Recognition of an ACT domain-containing protein by a minibinder

A histidine, the only one in the target's sequence, sits on a strand at the binding site, which also includes a hydrophobic patch and several basic side chains. The target is an ACT domain-containing protein, or possibly one domain of it, from an unclassified member of Candidatus Altiarchaeales. The binder has 94 residues. Every structure and binding outcome described here is computed, not measured.

Target sequence: MKQITVITENRIDNLADICETLGSANINIEFISAQGLAEAVVVRIIVNDEANAVKVLEKRGFKVLKSEIITINVKNRPGELARIARKLAQKKVGVHYIYLASESPRSGQIIIKPDNFERALRALKDEDYVV

Starting binder sequence: RLPVENDEIIVTFRDPSGRRFRVTVFLFIGEAPILLLQDLDPDPDRPLEIDHDAVAAAAQRAIEARYGGPAEEILRQPGGITEAQFVERVRRLR

Computed backbone of the complex, before any changes:
């Protein structure tokens, strides 16, 4: 699964339109975050079919990009985010954003946009990560 | 240098009092970038103090670091903007 980022005007119905567009294309949303700023909404989405999601959203006129992020596969249990967050703190790796997405009852993903990609990868060298 | 793509470039700043804010540059192939500012330590009693020229310079350096080339060339890709236009957009951030 991959993260896509959608930038849209700060209008109430735009989030619903994004979700309906993906749903009409039978694209499953595994995680969604919408952040309202003064002039825009930034929507970050984990989907099962990234290439098709980009196509259908751009066809509807949405501005879509892929973000350079680190994905860590973890067990879906309490404390996994804290463990990763402590590891990053000990190595003095800052994050622009970090979140947890669940894939199944037994597994999850931690998604990280770090402030320094190389330092983050060194700090996470023993983790099951994908870039 | 890397090819320009739809991209998200994030730079975090501190004002003189230590308040954090974030500027994100969203690059789009064939279009002008979108710039957003996010106040990370909001304080309704005191406005964020933004040095817009320093922000523009740091954002340009972040673009150059990301793509390995001059910010002017990366920003002027077809449908893009000049560095002067980029600086003006930074000056409008609140």
């Amino acid at each position: 699964m991959k993260q896509i980022t959608v930038i849209t005007e700060n209008r109430i119905d735009n989030l619903a339109d994004i979700c309906e567009t993906l749903g009409s294309a039978n694209i499953n949303i595994e995680f969604i975050s919408a952040q309202g700023l003064a002039e825009a909404v930034v929507v970050r989405i984990i989907v099962n079919d990234e290439a098709n999601a980009v196509k259908v959203l751009e066809k509807r006129g949405f501005k879509v990009l892929k973000s350079e992020i680190i994905t860590i596969n973890v067990k879906n249990r309490p404390g996994e985010l804290a463990r990763i967050a402590r590891k990053l703190a000990q190595k003095k790796v800052g994050v622009h954003y970090i979140y947890l997405a669940s894939e199944s009852p037994r597994s999850g993903q931690i998604i990280i946009k770090p402030d320094n990609f190389e330092r983050a990868l060194r700090a996470l060298k023993d983790e099951d990560y994908v870039v | 240098r890397l090819p320009v793509e739809n991209d998200e470039i994030i730079v975090t700043f501190r004002d003189p009092s230590g308040r954090r804010f974030r500027v994100t540059v969203f690059l789009f192939i064939g279009e002008a970038p979108i710039l957003l500012l996010q106040d990370l330590d909001p304080d309704p009693d005191r406005p964020l103090e933004i040095d817009h020229d320093a922000v523009a310079a740091a954002a340009q350096r972040a673009i150059e670091a990301r793509y390995g080339g001059p910010a002017e060339e990366i920003l002027r890709q077809p449908g893009g903007i000049t560095e002067a236009q980029f600086v003006e957009r930074v000056r409008r951030l609140r």

Each variant is made from the best design so far, called the baseline, and compared with it. All changes are in the binder.

1. Carrying F26N, E31D and I34F, the binder is predicted to bind far worse than the baseline. In the starting design, F26 on strand 2 rests on the target's I7, V42 and L65. I34 on strand 3 touches target I7 and K63, and loop residue E31 forms a salt bridge with that lysine. The variant has no reliable pose. Lost hydrophobic surface, a shorter acid and added bulk could each contribute.

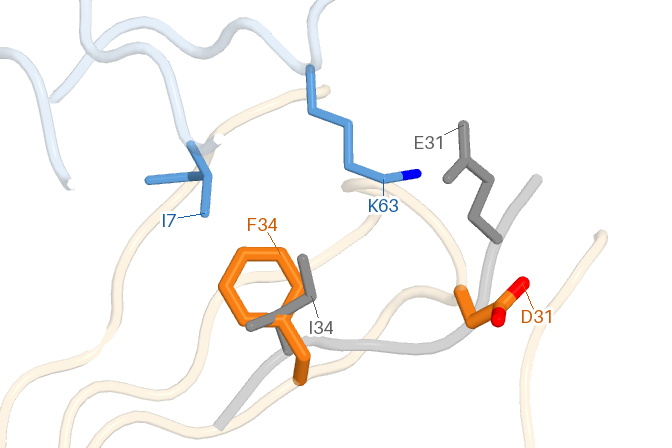
E31D and I34F near target I7 and K63, overlaid on the baseline pose, with old side chains gray, new ones orange and target residues blue. Throughout, dashed lines are the polar contacts of just the one model drawn; the text follows the consensus of the predictions, so the two can differ.

2. When D7E, E8A and I10H are introduced into strand 1, predicted binding is greatly weakened. D7 only grazes the target's L65, but E8 pairs with target R44 and hydrogen-bonds to S67 and Y97, while I10 lies against target H96 and K113. Alanine cannot make those polar bonds, and histidine is more polar than isoleucine. Either may matter, but the variant's placement is too uncertain to tell.

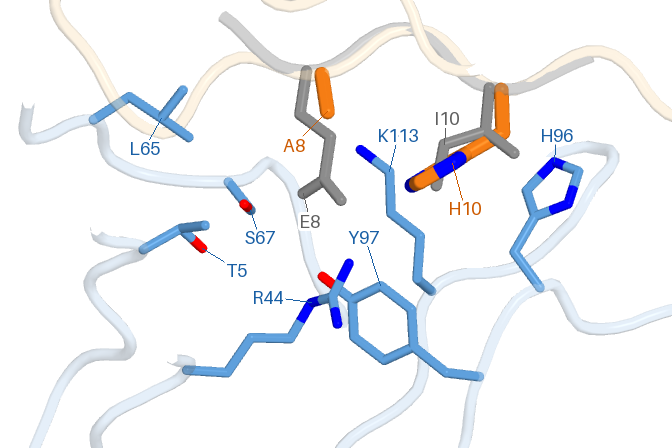
E8A and I10H overlaid on the baseline pose, with target R44, S67, H96, Y97 and K113.

3. N6F, Q77R and F86L yield a binder expected to grip the target far less firmly. Loop residue N6 hydrogen-bonds to the backbone of target V64 and leans on L65, and a phenyl ring has no polar group to offer. Q77, in a loop, and F86, in helix 3, make no lasting target contact, although they could affect the fold. No dependable pose emerges to separate these effects.

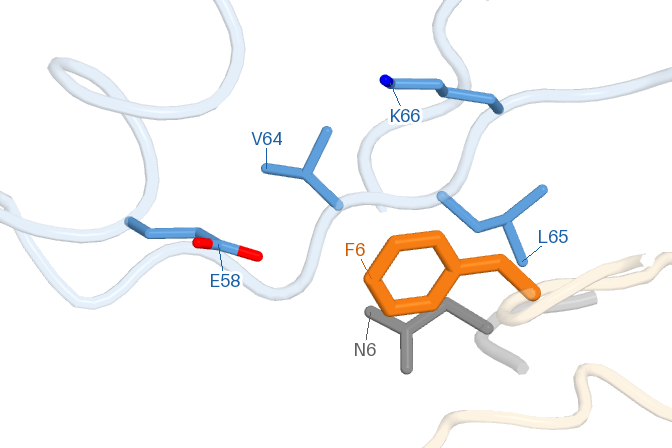
N6F beside target V64, L65 and K66.

4. When E8Q is modeled alone, the complex is strongly destabilized, and no arrangement is predicted with confidence. Glutamine has nearly the shape of glutamate and can still form hydrogen bonds, but it cannot make the salt bridge to the target's R44. The likely inference is that this position needs its negative charge.

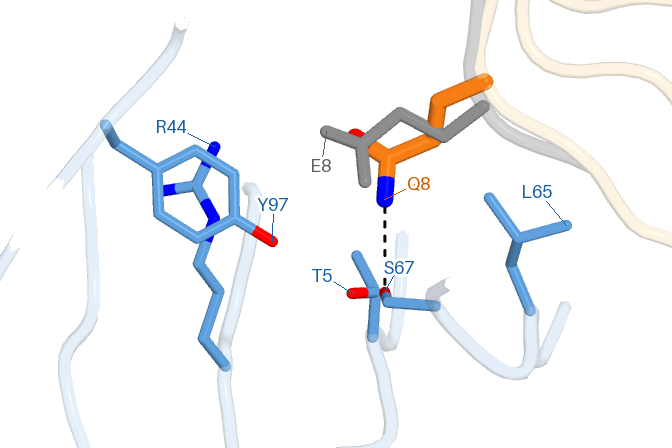
E8Q with target R44, S67 and Y97.

5. In the calculations, E8I, I10L and F26R together appear to compromise binding severely. The variant, which cannot be placed reliably, loses the acid facing target R44, alters the branching of the side chain against target H96 and K113, and puts a charge where a ring meets the hydrophobic patch. Given variant 4, losing the acid may be enough.

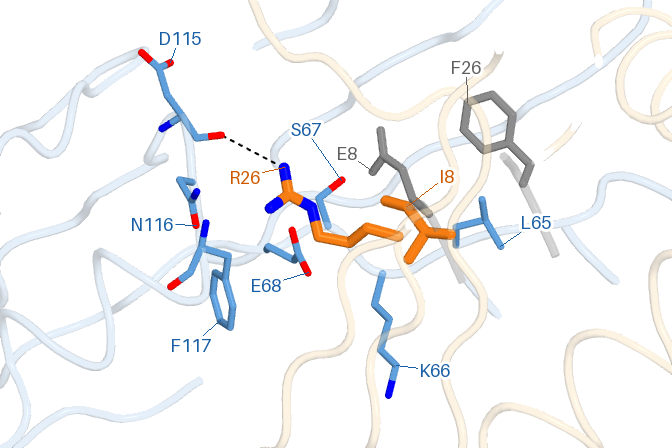
E8I and F26R, with target L65, K66, S67 and E68 among the residues drawn.

6. According to the prediction, the F26R variant binds far worse than the baseline. Its pose is unresolved, but this time the change stands alone. Phenylalanine covers the target's I7, V42 and L65 with a flat, nonpolar face. Arginine probably suits that patch poorly because its charged tip needs water or a polar partner.

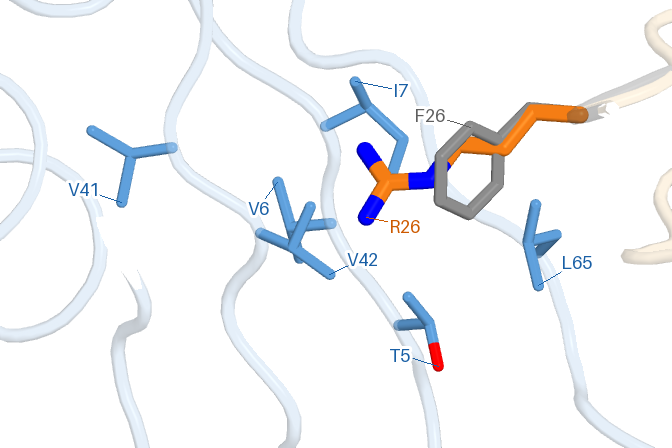
F26R overlaid on the baseline pose, near target I7, V42 and L65.

7. Carrying R22K, F28Y and L36D, the binder is predicted to bind worse than the baseline. R22 on strand 2 lies along the target's H96 and hydrogen-bonds to its backbone. Loop residue F28 touches target I7, K63 and L65, and L36 on strand 3 meets target L37 and A40. An acid in that last nonpolar contact is a plausible cost, but with three changes and no trustworthy pose, the cause stays open.

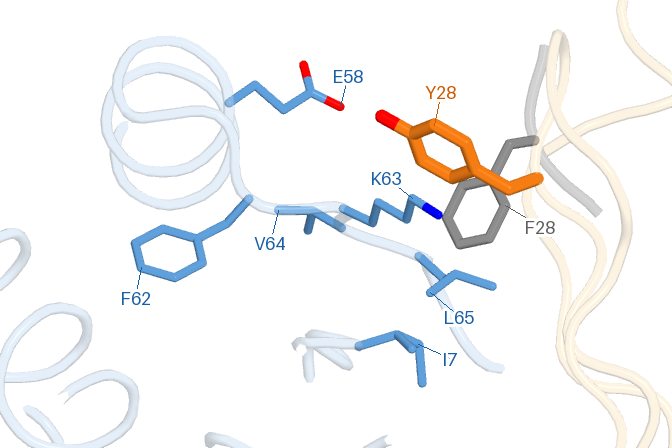
F28Y near target I7, K63 and L65.

8. When D7I is introduced, predicted binding is essentially unchanged. The aspartate only brushes the target's L65, and isoleucine does little more against L65 and K66. Binder E5 gains a salt bridge to target K66, while binder F28 loses contact with target I7 and Q38 loses its hydrogen bond to target Q35. Position 7 seems peripheral, and the change is not kept.

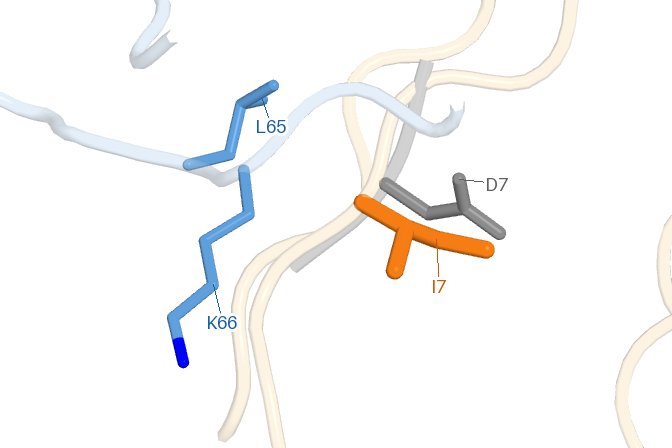
D7I beside target L65 and K66.

9. T12E, F26Y and Q38R yield a binder expected to hold the target far less firmly, in no well-defined orientation. T12 on strand 1 lies at the fringe of the target's H96, and Q38 on strand 3 hydrogen-bonds to target Q35 and touches L37. Tyrosine brings a hydroxyl to the hydrophobic patch, and arginine adds positive charge near target R44. Both are possible liabilities.

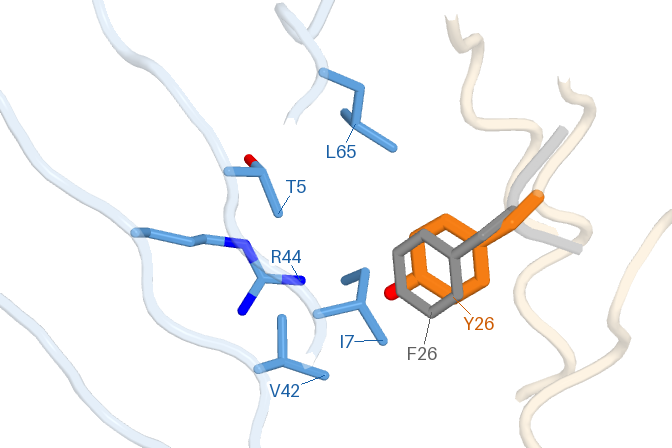
F26Y overlaid on the baseline pose, with target I7, V42, R44 and L65.

10. When V87R is modeled, the complex is greatly stabilized. Position 87 lies in helix 3, and neither valine nor arginine makes a persistent target contact. The only contact difference is the loss of the hydrogen bond from binder Q38 to target Q35, so the contacts do not explain the gain. An effect on the binder's own fold is conceivable. This variant becomes the baseline.

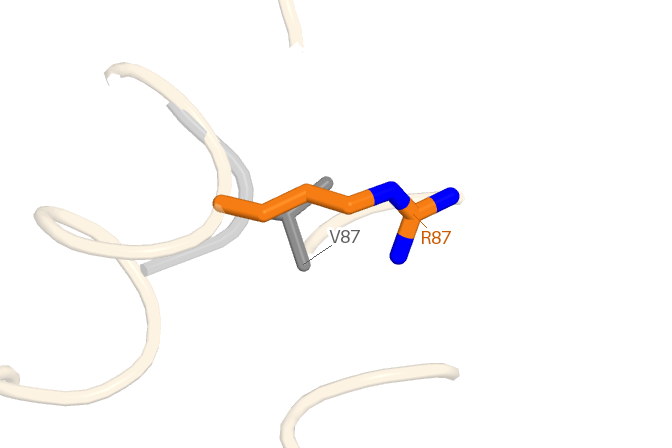
V87R, with no target residue close enough to be drawn.

11. In the calculations, F26I, E31R and I34Q appear to impair binding severely, leaving the pose uncertain. Isoleucine keeps position 26 nonpolar but gives up the ring. Arginine replaces the acidic partner of target K63 with a like charge, and glutamine makes the contact with target I7 more polar. All three affect one region, and their shares cannot be separated.

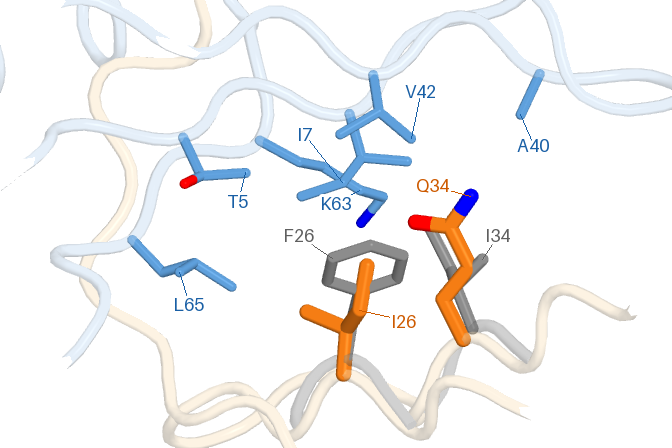
I34Q and F26I overlaid on the baseline pose, near target I7, V42, K63 and L65.

12. According to the prediction, the variant with I10V, F28M and R66V binds far worse than the baseline. Valine offers less surface to the target's H96 and K113, and methionine replaces a rigid ring against target K63 and L65 with a flexible chain. R66V, in helix 1, removes a salt bridge to target E68. These are only candidate causes, since the model settles on no convincing pose.

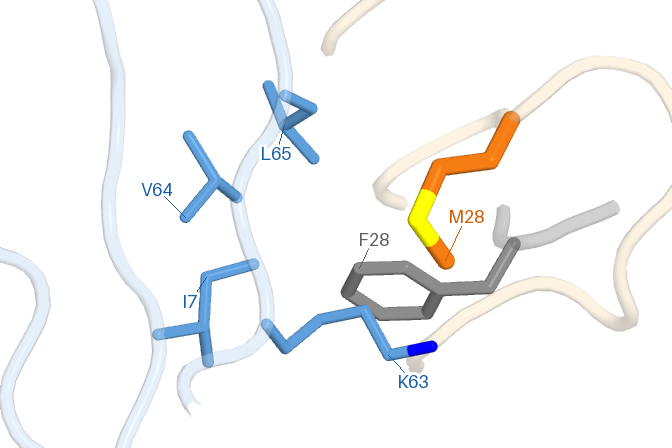
F28M with target I7, K63 and L65.

13. Carrying V11L, the binder is predicted to bind much like the baseline. V11 on strand 1 only skims the target's H96, and leucine makes no sustained contact. Neighboring side chains on a strand point in opposite directions, so this one probably faces away from the surface that binder I10 touches. The baseline keeps valine.

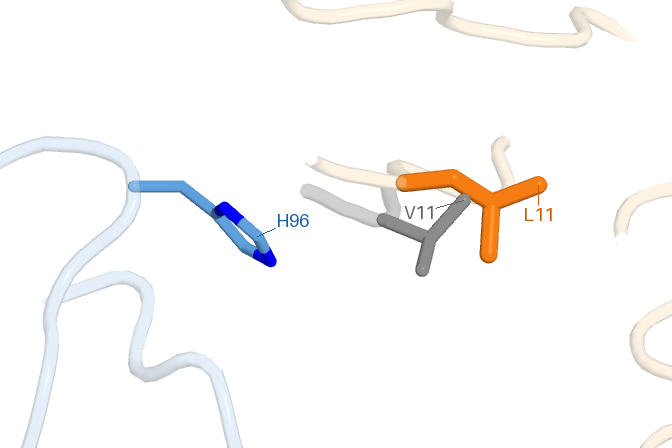
V11L near target H96.

14. When N6T, I34Q and R66Y are introduced, predicted binding is greatly weakened. T6 still touches the target's L65, but its hydrogen bond goes to the backbone of target K66 instead of V64. Q34 retains little of the packing on target I7 and K63, and Y66 reduces the salt bridge with target E68 to a hydrogen bond. Binder D7 gains contacts with target S67 and the backbone of E68, at the price of approaching a like charge. Binder E8, I10 and R22 each lose a contact, suggesting a broader shift of the interface.

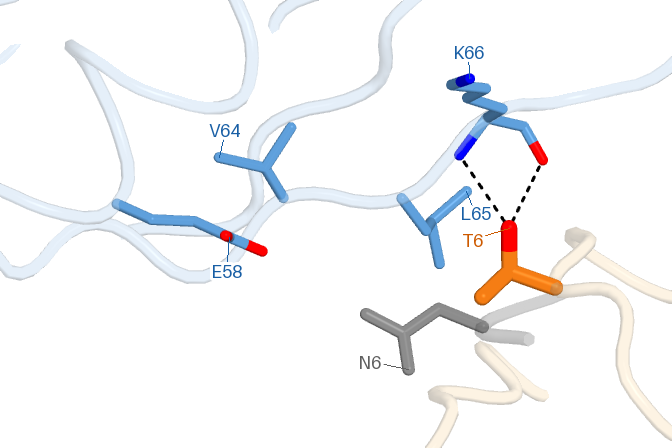
N6T beside target V64, L65 and K66.

15. R1G, R22N and Q38E yield a binder expected to grip the target more firmly. Position 1 has no stable target contact before or after. N22 keeps the hydrogen bond to the backbone of target H96, though it loses arginine's packing. Where Q38 only touches target L37, E38 also packs against and hydrogen-bonds to target Q35, and forms a salt bridge with R44. Binder E8 gives up its own bridge to that arginine, and binder E5 gains one to target K66. The new acid is an attractive explanation, but it is not tested alone. All three changes enter the baseline.

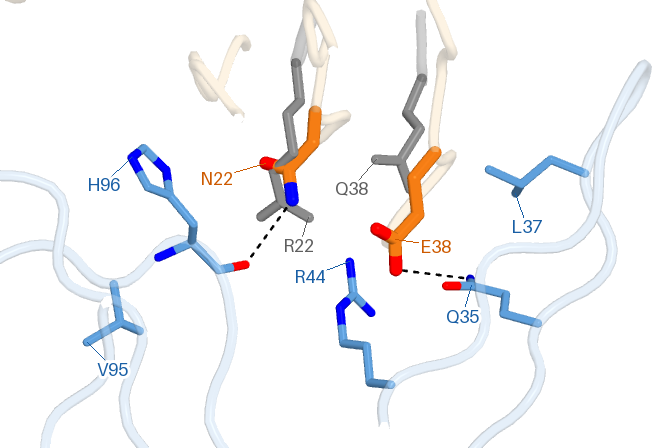
Q38E and R22N with target Q35, L37, R44 and H96.

16. When N22G, F26L and L36M are modeled, the complex is strongly destabilized and its geometry becomes unclear. Glycine removes the side chain near the backbone of target H96 and may loosen strand 2. Leucine offers less surface than phenylalanine to target I7 and L65, and methionine is a more flexible partner for target L37 and A40. Preserving nonpolar character at 26 and 36 is not enough in this combination.

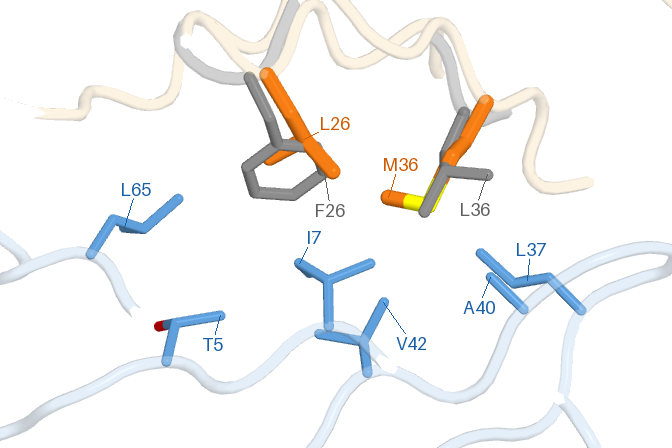
L36M and F26L near target I7, L37, A40 and L65.

17. In the calculations, I10P, N22R and A84D appear to compromise binding severely. P10 still packs on the target's H96 and K113, but the backbone hydrogen bond that I10 makes to H96 is gone, consistent with proline's lack of an amide hydrogen. R22 hydrogen-bonds to that histidine, and position 84 in helix 3 stays out of contact. Binder E8 switches from target K113 to R44, and F28 gains contact with target L65. Proline in the strand is a likely cause, though not an isolated one.

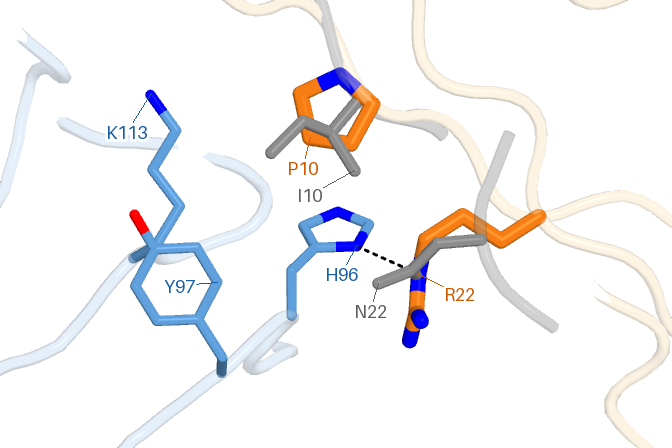
I10P and N22R with target H96, Y97 and K113.

18. According to the prediction, the variant with E8D, T12P and R94E binds far worse than the baseline. Like E8, D8 packs on the target's L65, hydrogen-bonds to S67 and pairs with K113. P12 loses the hydrogen bond that T12 makes to target H96, while position 94 remains off the interface. Binder E5 loses its bridge to target K66, and F28 gains contact with target L65. The contacts point more toward the proline than the shorter acid, without proving it.

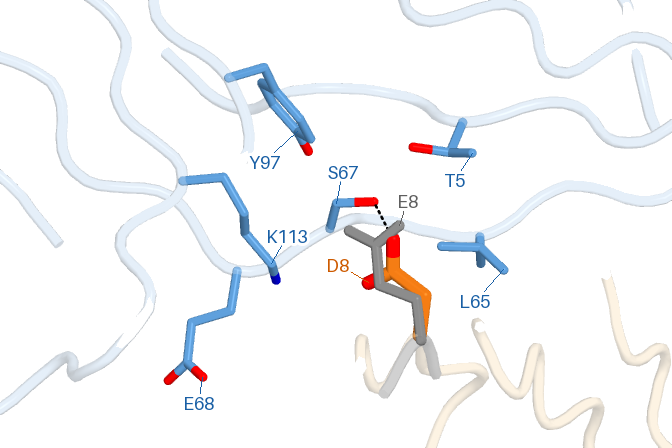
E8D with target L65, S67, Y97 and K113.

The best design is variant 15, which carries R1G, R22N, Q38E and V87R. It has a confidently modeled interface and is predicted to bind far better than the starting design.

Final binder sequence: GLPVENDEIIVTFRDPSGRRFNVTVFLFIGEAPILLLEDLDPDPDRPLEIDHDAVAAAAQRAIEARYGGPAEEILRQPGGITEAQFRERVRRLR

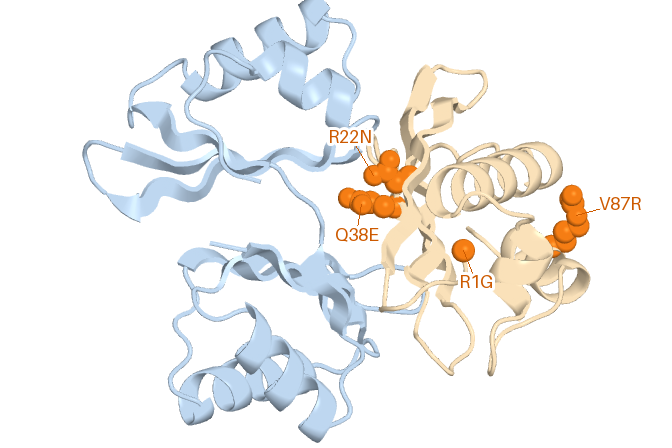
The whole final complex, with the target pale blue, the binder pale orange and the side chains that differ from the start as orange spheres.

For this target, the predictions favor a nonpolar core bordered by acids. The clearest preferences, each supported by a single change, are for an acid at binder position 8, within reach of target R44 or K113, and phenylalanine at 26, against target I7 and L65. Binder F28, I34 and L36 extend the nonpolar contact across target I7, K63, L37 and A40. Around it, binder E5, E31 and E38 pair with target K66, K63 and R44, respectively, and binder R66 pairs with target E68.

The models also favor hydrogen bonds to the target's H96 from the backbone of binder I10 and from the small polar residues T12 and N22, with binder N6 bonding to the backbone of target V64. Arginine is favored at 87 for reasons the interface does not reveal, and positions 7 and 11 tolerate the changes tried. The predictions argue against neutralizing position 8 or putting arginine at 26. On the weaker evidence of combined changes, they also disfavor other replacements for F26, polar residues at 34 or 36, and proline in strand 1.